Minibinder design against a Flavobacterium thiol-disulfide isomerase or thioredoxin

Target sequence: MKKAILLLAITASLTSCKAQKKPIMTSETTVVKTNDILLGKHAKEALLNIPYSLWYKPNHENYKPNTTTITELKKYTEGVSVTLFMGTWCEDSQQQVPAFYKILEHLQFNNDAVTLIAMDKNKTTSEQFEKDLNITNVPTFIFHKNGKELYRIVERPMETLEKDMLKIVTGQPYKHAYEN

Starting binder sequence: RRRRRRRRRRRERRRLERRLRSMQQLRRQAIDLASELIQQLRNGSANRGANGGPFDVSPYMQIVNALIQVLIFIIKLEIRMRRLRRRLRRLRRR

Modelled complex:
Amino acid sequence: MKKAILLLAITASLTSCKAQKKPIMTSETTVVKTNDILLGKHAKEALLNIPYSLWYKPNHENYKPNTTTITELKKYTEGVSVTLFMGTWCEDSQQQVPAFYKILEHLQFNNDAVTLIAMDKNKTTSEQFEKDLNITNVPTFIFHKNGKELYRIVERPMETLEKDMLKIVTGQPYKHAYEN
Amino acid sequence: RRRRRRRRRRRERRRLERRLRSMQQLRRQAIDLASELIQQLRNGSANRGANGGPFDVSPYMQIVNALIQVLIFIIKLEIRMRRLRRRLRRLRRR
């Protein structure tokens, strides 16, 4: 036990000397992941880690998509892809993103056709994924068909996520929460 | 016009009520997780590690870090629920 205390004191001394070069002191896998802001492009599995899982898992489990809407929506998934901008700090993203992935599971939608991008509170990313896309609110779901942008869901659906998605992929007139 | 405004207020009130119930469920689940993490610390299994070494604090610190994040999440939920309750009180008044 005294050797463990001495080793910790020696490690602290080494790290206070100069630049931090010790791999043990820089591990993200152990202690340092304390802020709740995810940044950049990620697979949805990043949201299964604490702290994001604290809202992701329950909100995903509890969302029940409308089954009639799902049945219709399955007919129109060919060639569809989605670019999703979200903030892990954002309450609307915490509710809508898990629900979105629940819908995709019911559709058996290929997750490779979804691009998940997490933004900071200023709605920017270091790699500027948002450049020229006019991302003003999160979450923003941008739907494409065969590479061409159709419509977007911005912040909240007008009805439900799956009902709004159905209008978008079928080419019905659609205006998001910030359009007249 | 008055009828349309009352319908909008009723829809918004129901939306916020559903959100409040969702947050209450999140809080219950987070409290249960915190209790489980505390139990793991009390059992000391993280400190014994499969390596048996006195220097392997990493599993213990992972549990402590997770507990801190759960407690922060609960605090943030309480703040959000407090704001939501205030908004619901306004929508229920005339």

All structures and binding outcomes described here were computed, not measured.

Trial 1. Arg19→Glu/Leu26→Ala changed the first helix of the starting binder, the initial template. Arg19 had formed salt bridges with target Glu91 and Asp92, and Leu26 had rested against target Pro58. Predicted binding was greatly reduced, and no reliable complex emerged. Glutamate would face carboxylates of its own charge, and alanine would offer less nonpolar surface, so either substitution could have been responsible.

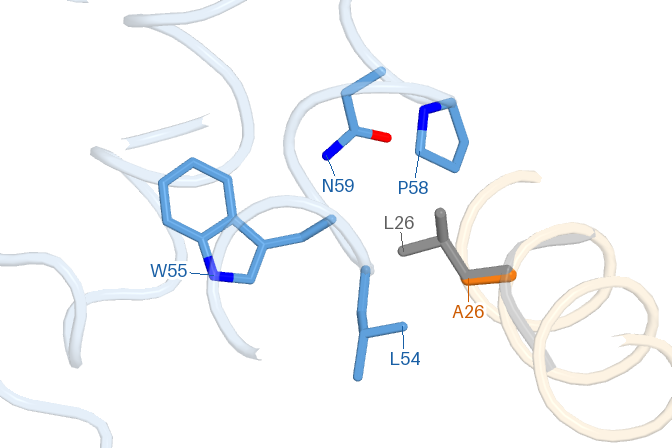
Leu26→Ala overlaid on the template's pose near target Leu54, Trp55, Pro58 and Asn59, with the old side chain gray, the new one orange and target residues blue. Throughout, dashed lines are the polar contacts of just the one model drawn; the discussion ignores those that don't recur across predictions.

Trial 2. Arg15→Tyr replaced a first-helix residue that lay close to the likewise positive target Arg156. The substitution was predicted to boost binding, and the variant became the template. Tyr15 lay against Arg156 and hydrogen-bonded to target Asp92, probably turning a repulsion into a favorable contact. As the pose shifted, binder Arg11 reached target Met158, and binder Gln29 traded its contact with target Pro58 for a hydrogen bond to Asn62.

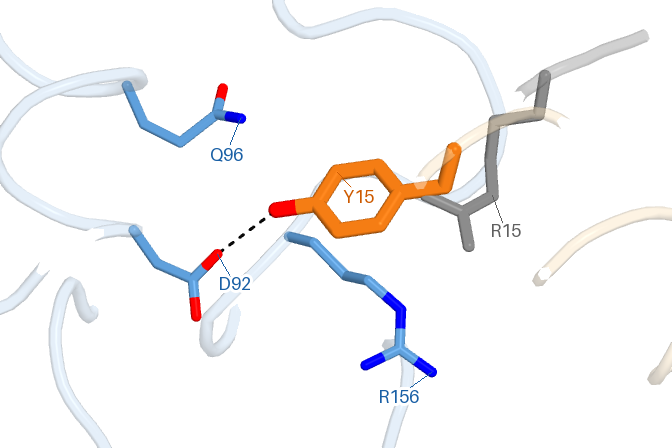
Arg15→Tyr with target Asp92, Gln96 and Arg156.

Trial 3. Met61→Phe altered a second-helix residue with no consistent target contact. Predicted binding was essentially unchanged, and the template was kept. Phe61 touched target Thr29, but binder Arg80 lost a salt bridge with target Glu91, which may have offset any gain.

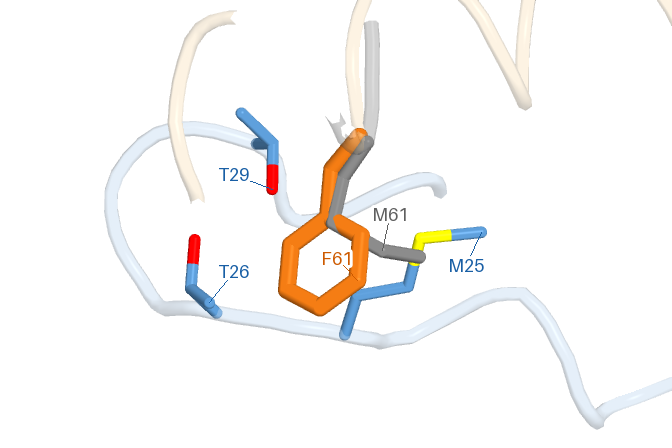
Met61→Phe near target Met25, Thr26 and Thr29, with the old binder overlaid on the new pose.

Trial 4. Gln69→Phe put an aromatic ring where the second helix met target Ile50. This was predicted to be neutral and was not carried forward. The ring covered target Ile50 and Pro51, a reasonable nonpolar match, but the pose moved and the salt bridge from binder Arg80 to target Glu91 was again lost.

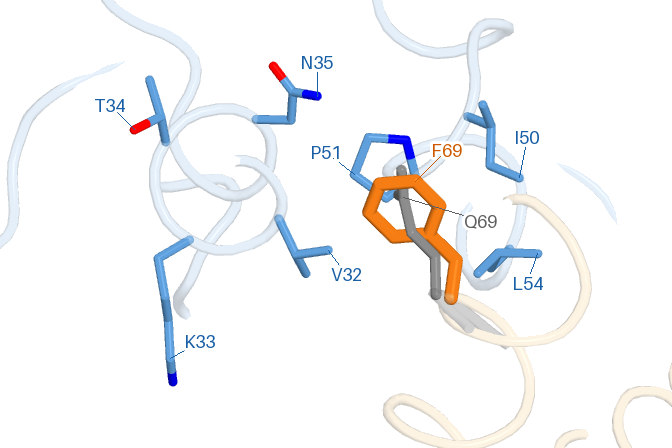
Gln69→Phe with target residues including Lys33, Ile50, Pro51 and Leu54.

Trial 5. Val64→Glu introduced a charge at a second-helix position that had no lasting contact with the target. Predicted binding stayed about level, so the template stood. Glu64 found no partner either, which probably explained why the charge mattered little.

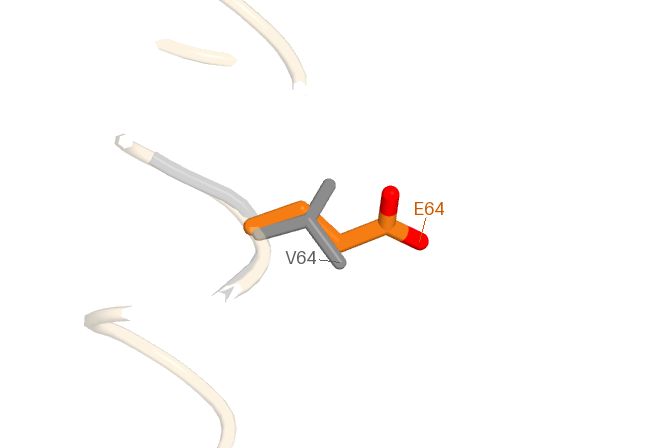
Val64→Glu, with the old binder overlaid on the new pose and no target residue close enough to draw.

Trial 6. Ile68→Val shortened another second-helix residue without a stable target contact. The effect on predicted binding was negligible, and Ile68 was retained. Valine also stayed clear of the interface, so the missing methyl group apparently cost nothing there.

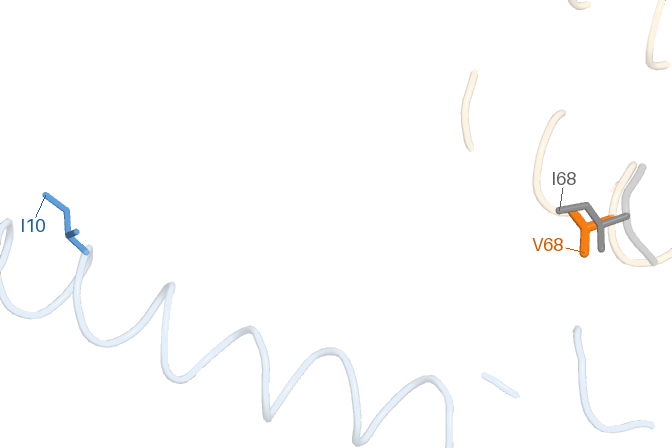
Ile68→Val with target Ile10.

Trial 7. Ser22→Tyr/Arg83→Lys changed one residue in each helix. Ser22 had hydrogen-bonded to target Gln95, and Arg83 had formed a salt bridge with target Glu91. The pair was predicted to be strongly deleterious and was discarded. The binder could not be placed with confidence. A rigid ring may have crowded the space serine had occupied, or lysine may have reached Glu91 less well, but the effects could not be separated.

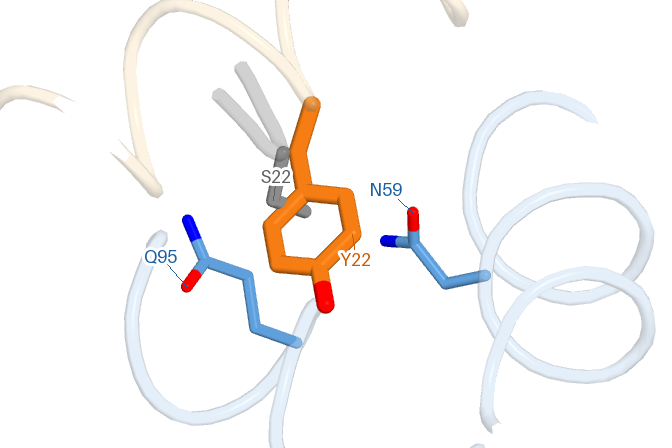
Ser22→Tyr with target Asn59 and Gln95.

Trial 8. Ser22→Met replaced the same hydrogen-bonding partner of target Gln95, this time alone. Predicted binding was about the same, and the template kept serine. Met22 leaned against Gln95, suggesting that packing by a flexible chain could stand in for the hydrogen bond. Loss of that bond alone was therefore unlikely to explain trial 7.

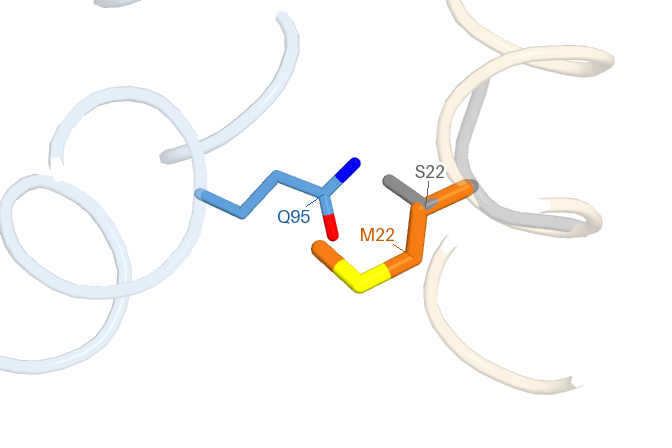
Ser22→Met beside target Gln95, with the old binder overlaid on the new pose.

Trial 9. Arg42→Lys/Gln62→Ile involved a first-helix arginine with no regular target contact and a second-helix glutamine that only grazed target Thr30. Together they were predicted to be neutral, and neither was adopted. Neither new side chain held a contact, consistent with both positions lying outside the main interface.

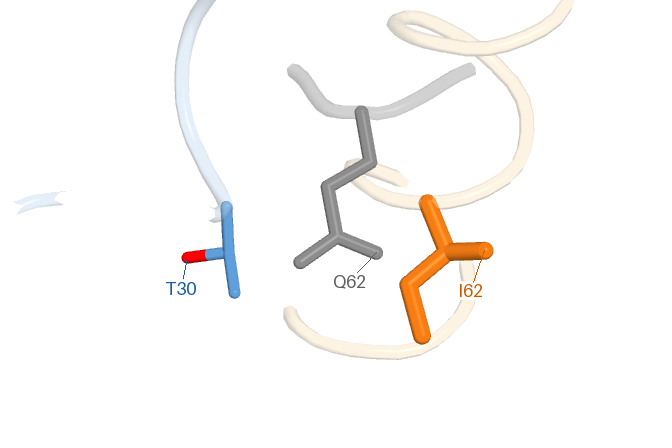
Gln62→Ile with target Thr30.

Trial 10. Phe73→Glu/Arg80→His altered the binding face of the second helix. Phe73 had sat against target Leu54 and Trp55, while Arg80 had lain along target Glu91, forming a salt bridge with it and a hydrogen bond to Gln94. Predicted binding was much weaker, with no dependable pose, and the template stayed. Glutamate would put a charge on a hydrophobic patch, and histidine is shorter than arginine and mostly uncharged. Either or both could have caused the drop.

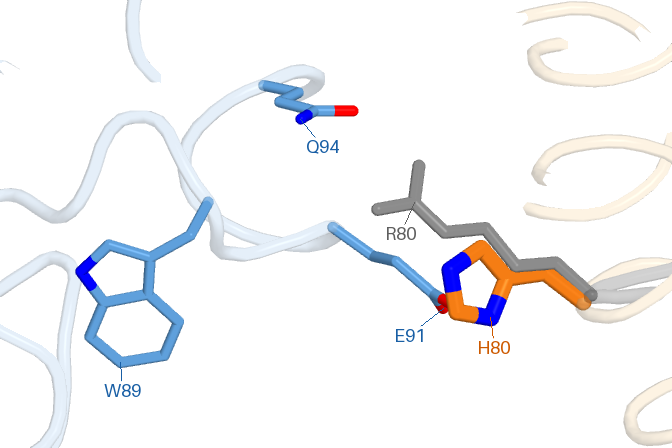
Arg80→His overlaid on the template's pose, with target Trp89, Glu91 and Gln94.

Trial 11. Leu33→Phe/Phe73→Tyr changed residues from both helices around target Leu54. Leu33 had only brushed it, whereas Phe73 had contacted both it and target Trp55. Predicted binding was improved, and both substitutions entered the template. Phe33 packed against target Ile50 and Leu54, and Tyr73 kept the contacts of phenylalanine. In the shifted pose, binder Glu12 gained a salt bridge with target Arg156, while binder Arg11 left target Met158. Fuller coverage of the hydrophobic patch was a plausible cause, though neither substitution was tested alone.

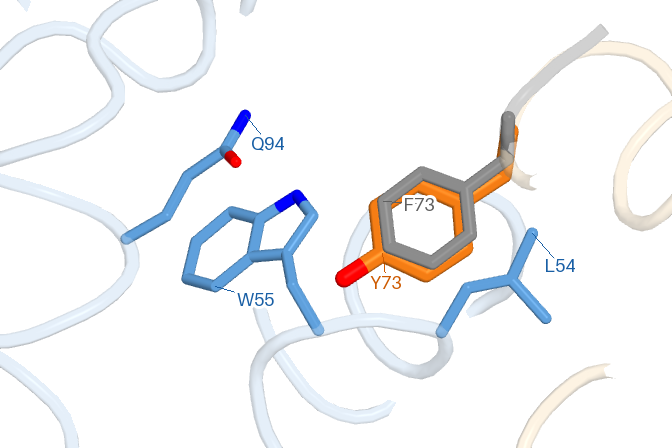
Phe73→Tyr with target Leu54, Trp55 and Gln94.

Trial 12. Tyr15→Asn put a small polar residue in place of the ring that lay against target Arg156 and hydrogen-bonded to Asp92. It was predicted to diminish binding and was dropped. Asn15 made no persistent contact, probably being too short to reach either partner. The pose also shifted, breaking the salt bridge from binder Glu12 to target Arg156 and the hydrogen bonds from binder Gln25 and Gln29 to target Asn62.

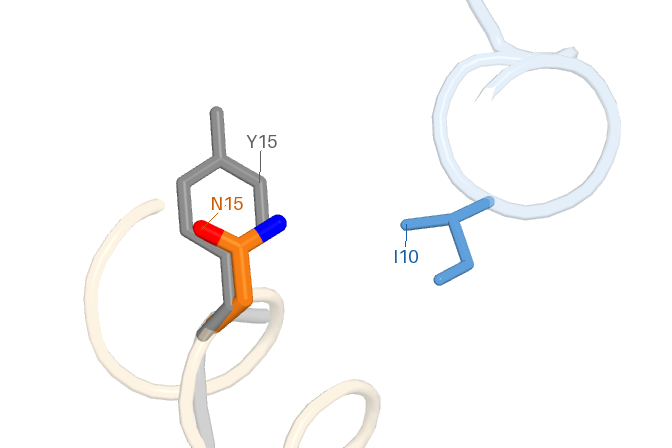
Tyr15→Asn with target Ile10, the old binder overlaid on the new pose.

Trial 13. Gln29→Glu gave a negative charge to a first-helix residue that touched target Pro58 and hydrogen-bonded to Asn62. Predicted binding was weaker, so glutamine remained. Glu29 made only glancing contact with those residues, and binder Gln25 also lost its hydrogen bond to Asn62. A carboxylate cannot donate a hydrogen bond as an amide can, and nearby target Glu61 may have repelled it.

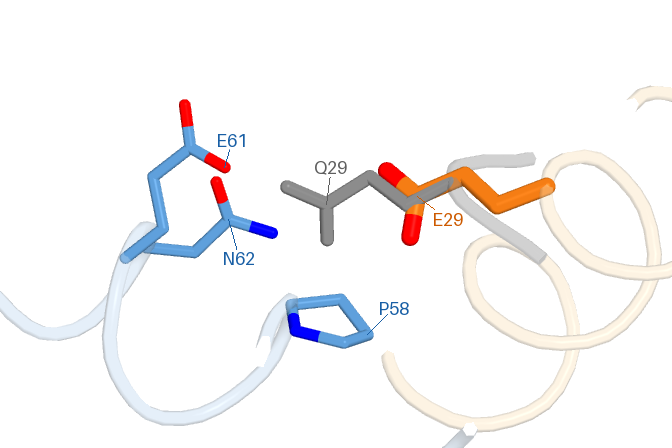
Gln29→Glu with target Pro58, Glu61 and Asn62.

Trial 14. Tyr73→Leu exchanged the ring against target Leu54 and Trp55 for a smaller aliphatic side chain. This was predicted to be beneficial, and the variant became the template. Leu73 contacted only Leu54, and binder Leu26 and Val70 lost packing against target Asn59 and Leu54, respectively. However, binder Arg11 regained target Met158, binder Arg18 hydrogen-bonded to the backbone of target Glu159, and the backbone of binder Arg19 bonded to target Gln95. The local contacts did not explain the gain; the smaller residue may have let the first helix settle more favorably.

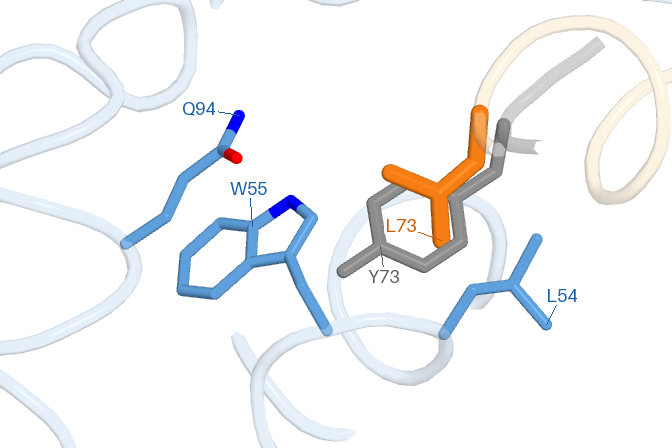
Tyr73→Leu with target Leu54, Trp55 and Gln94.

Trial 15. Arg19→Lys/Arg42→Gln replaced two first-helix arginines. Arg19 had formed salt bridges with target Glu91 and Asp92 and contacted Gln95, while Arg42 had no steady partner. Predicted binding was effectively unchanged, and the template was retained. Lys19 preserved the salt bridges and the Gln95 contacts, and Gln42 stayed out of the interface. Positive charge at position 19 seemed to matter more than which residue supplied it.

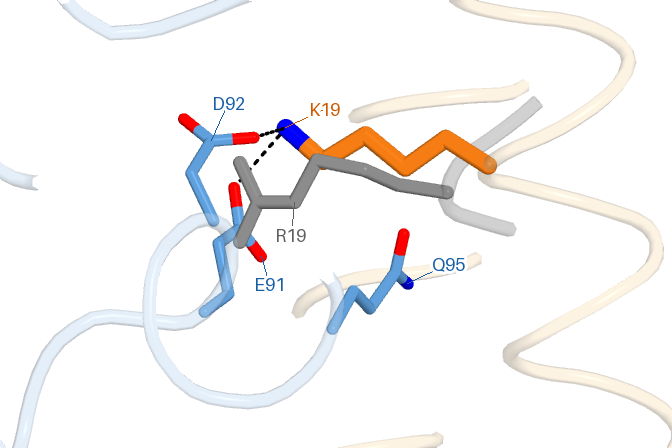
Arg19→Lys with target Glu91, Asp92 and Gln95.

Trial 16. Tyr15→Leu replaced the tyrosine that now hydrogen-bonded to target Asp92 and Gln96 while lying against Arg156. Predicted binding fell sharply, no credible complex was obtained, and Tyr15 stayed. Leucine has neither a hydroxyl nor a flat ring to lay against arginine. Taken with the arginine and asparagine results, this suggested that the site favored an uncharged residue with both reach and a polar tip.

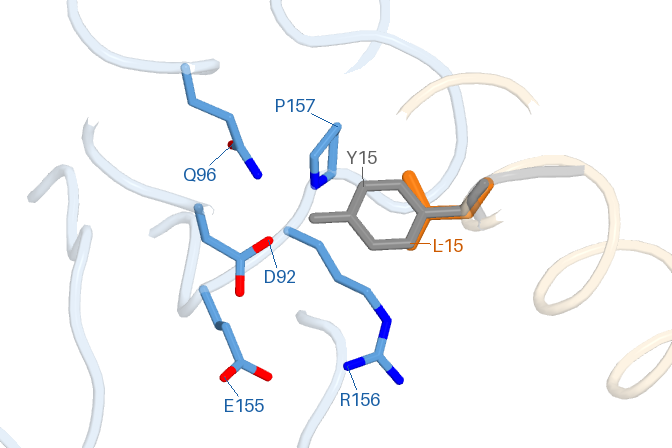
Tyr15→Leu overlaid on the template's pose, with target residues including Asp92, Gln96 and Arg156.

Trial 17. Arg42→Gln, on its own, removed a first-helix charge that had no stable partner on the target. The substitution was predicted to be neutral and was not kept. Gln42 likewise made no contact, in keeping with the apparent indifference of this position in trials 9 and 15.

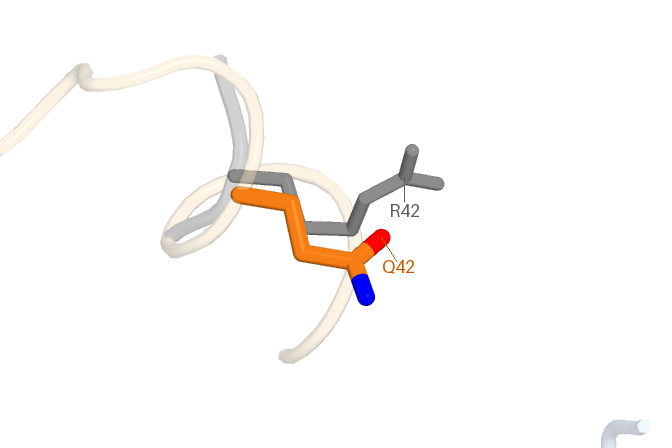
Arg42→Gln, with the old binder overlaid on the new pose and no target residue within drawing range.

Trial 18. Val70→Thr added polarity to a second-helix residue in marginal contact with target Leu54. Predicted binding hardly changed, and the template stood. The similarly shaped threonine touched Leu54 just as lightly, and although binder Gln69 lost contact with target Ile50, this had no evident cost.

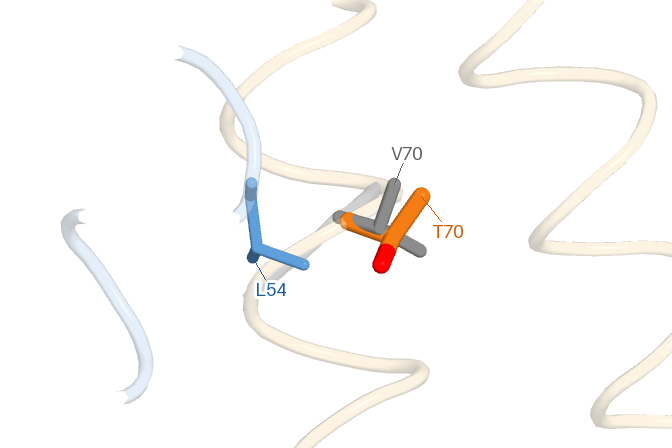
Val70→Thr beside target Leu54, with the old binder overlaid on the new pose.

The best design was the template from trial 14, which differed from the start by Arg15→Tyr/Leu33→Phe/Phe73→Leu. Its predicted binding was far stronger than that of the starting binder, and its interface was modelled with confidence.

Final binder sequence: RRRRRRRRRRRERRYLERRLRSMQQLRRQAIDFASELIQQLRNGSANRGANGGPFDVSPYMQIVNALIQVLILIIKLEIRMRRLRRRLRRLRRR

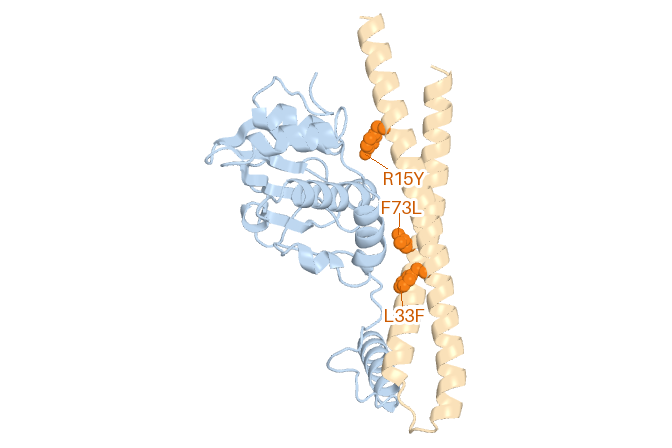
The final complex, with the target pale blue, the binder pale orange and the side chains that differ from the start as orange spheres.

Overall, the predictions favored a binder that matched both the charged and the hydrophobic parts of this site. The clearest preference was for tyrosine at binder position 15, against target Arg156 and hydrogen-bonded to Asp92 and Gln96; arginine, asparagine and leucine all fared worse. Target Glu91 and Asp92 were suited by a positive residue at binder position 19, either arginine or lysine. Binder Arg80 contacted target Trp89, Glu91 and Gln94, though its contribution was never isolated.

The target's patch of Leu54, Trp55 and Pro58 was best served by the nonpolar binder residues Leu26, Phe33 and Leu73, with leucine preferred to tyrosine at position 73. Target Asn62 was matched by neutral amides at binder positions 25 and 29. The salt bridge from binder Lys76 to target Asp36 was present in both the starting and final models but went untested, and the substitutions tried at binder positions 42, 61, 62, 64, 68, 69 and 70 made little predicted difference.

The predictions argued against replacing Tyr15 or placing glutamate at binder position 29. They also disfavored Arg19→Glu/Leu26→Ala, Ser22→Tyr/Arg83→Lys and Phe73→Glu/Arg80→His, although those results applied only to the pairs.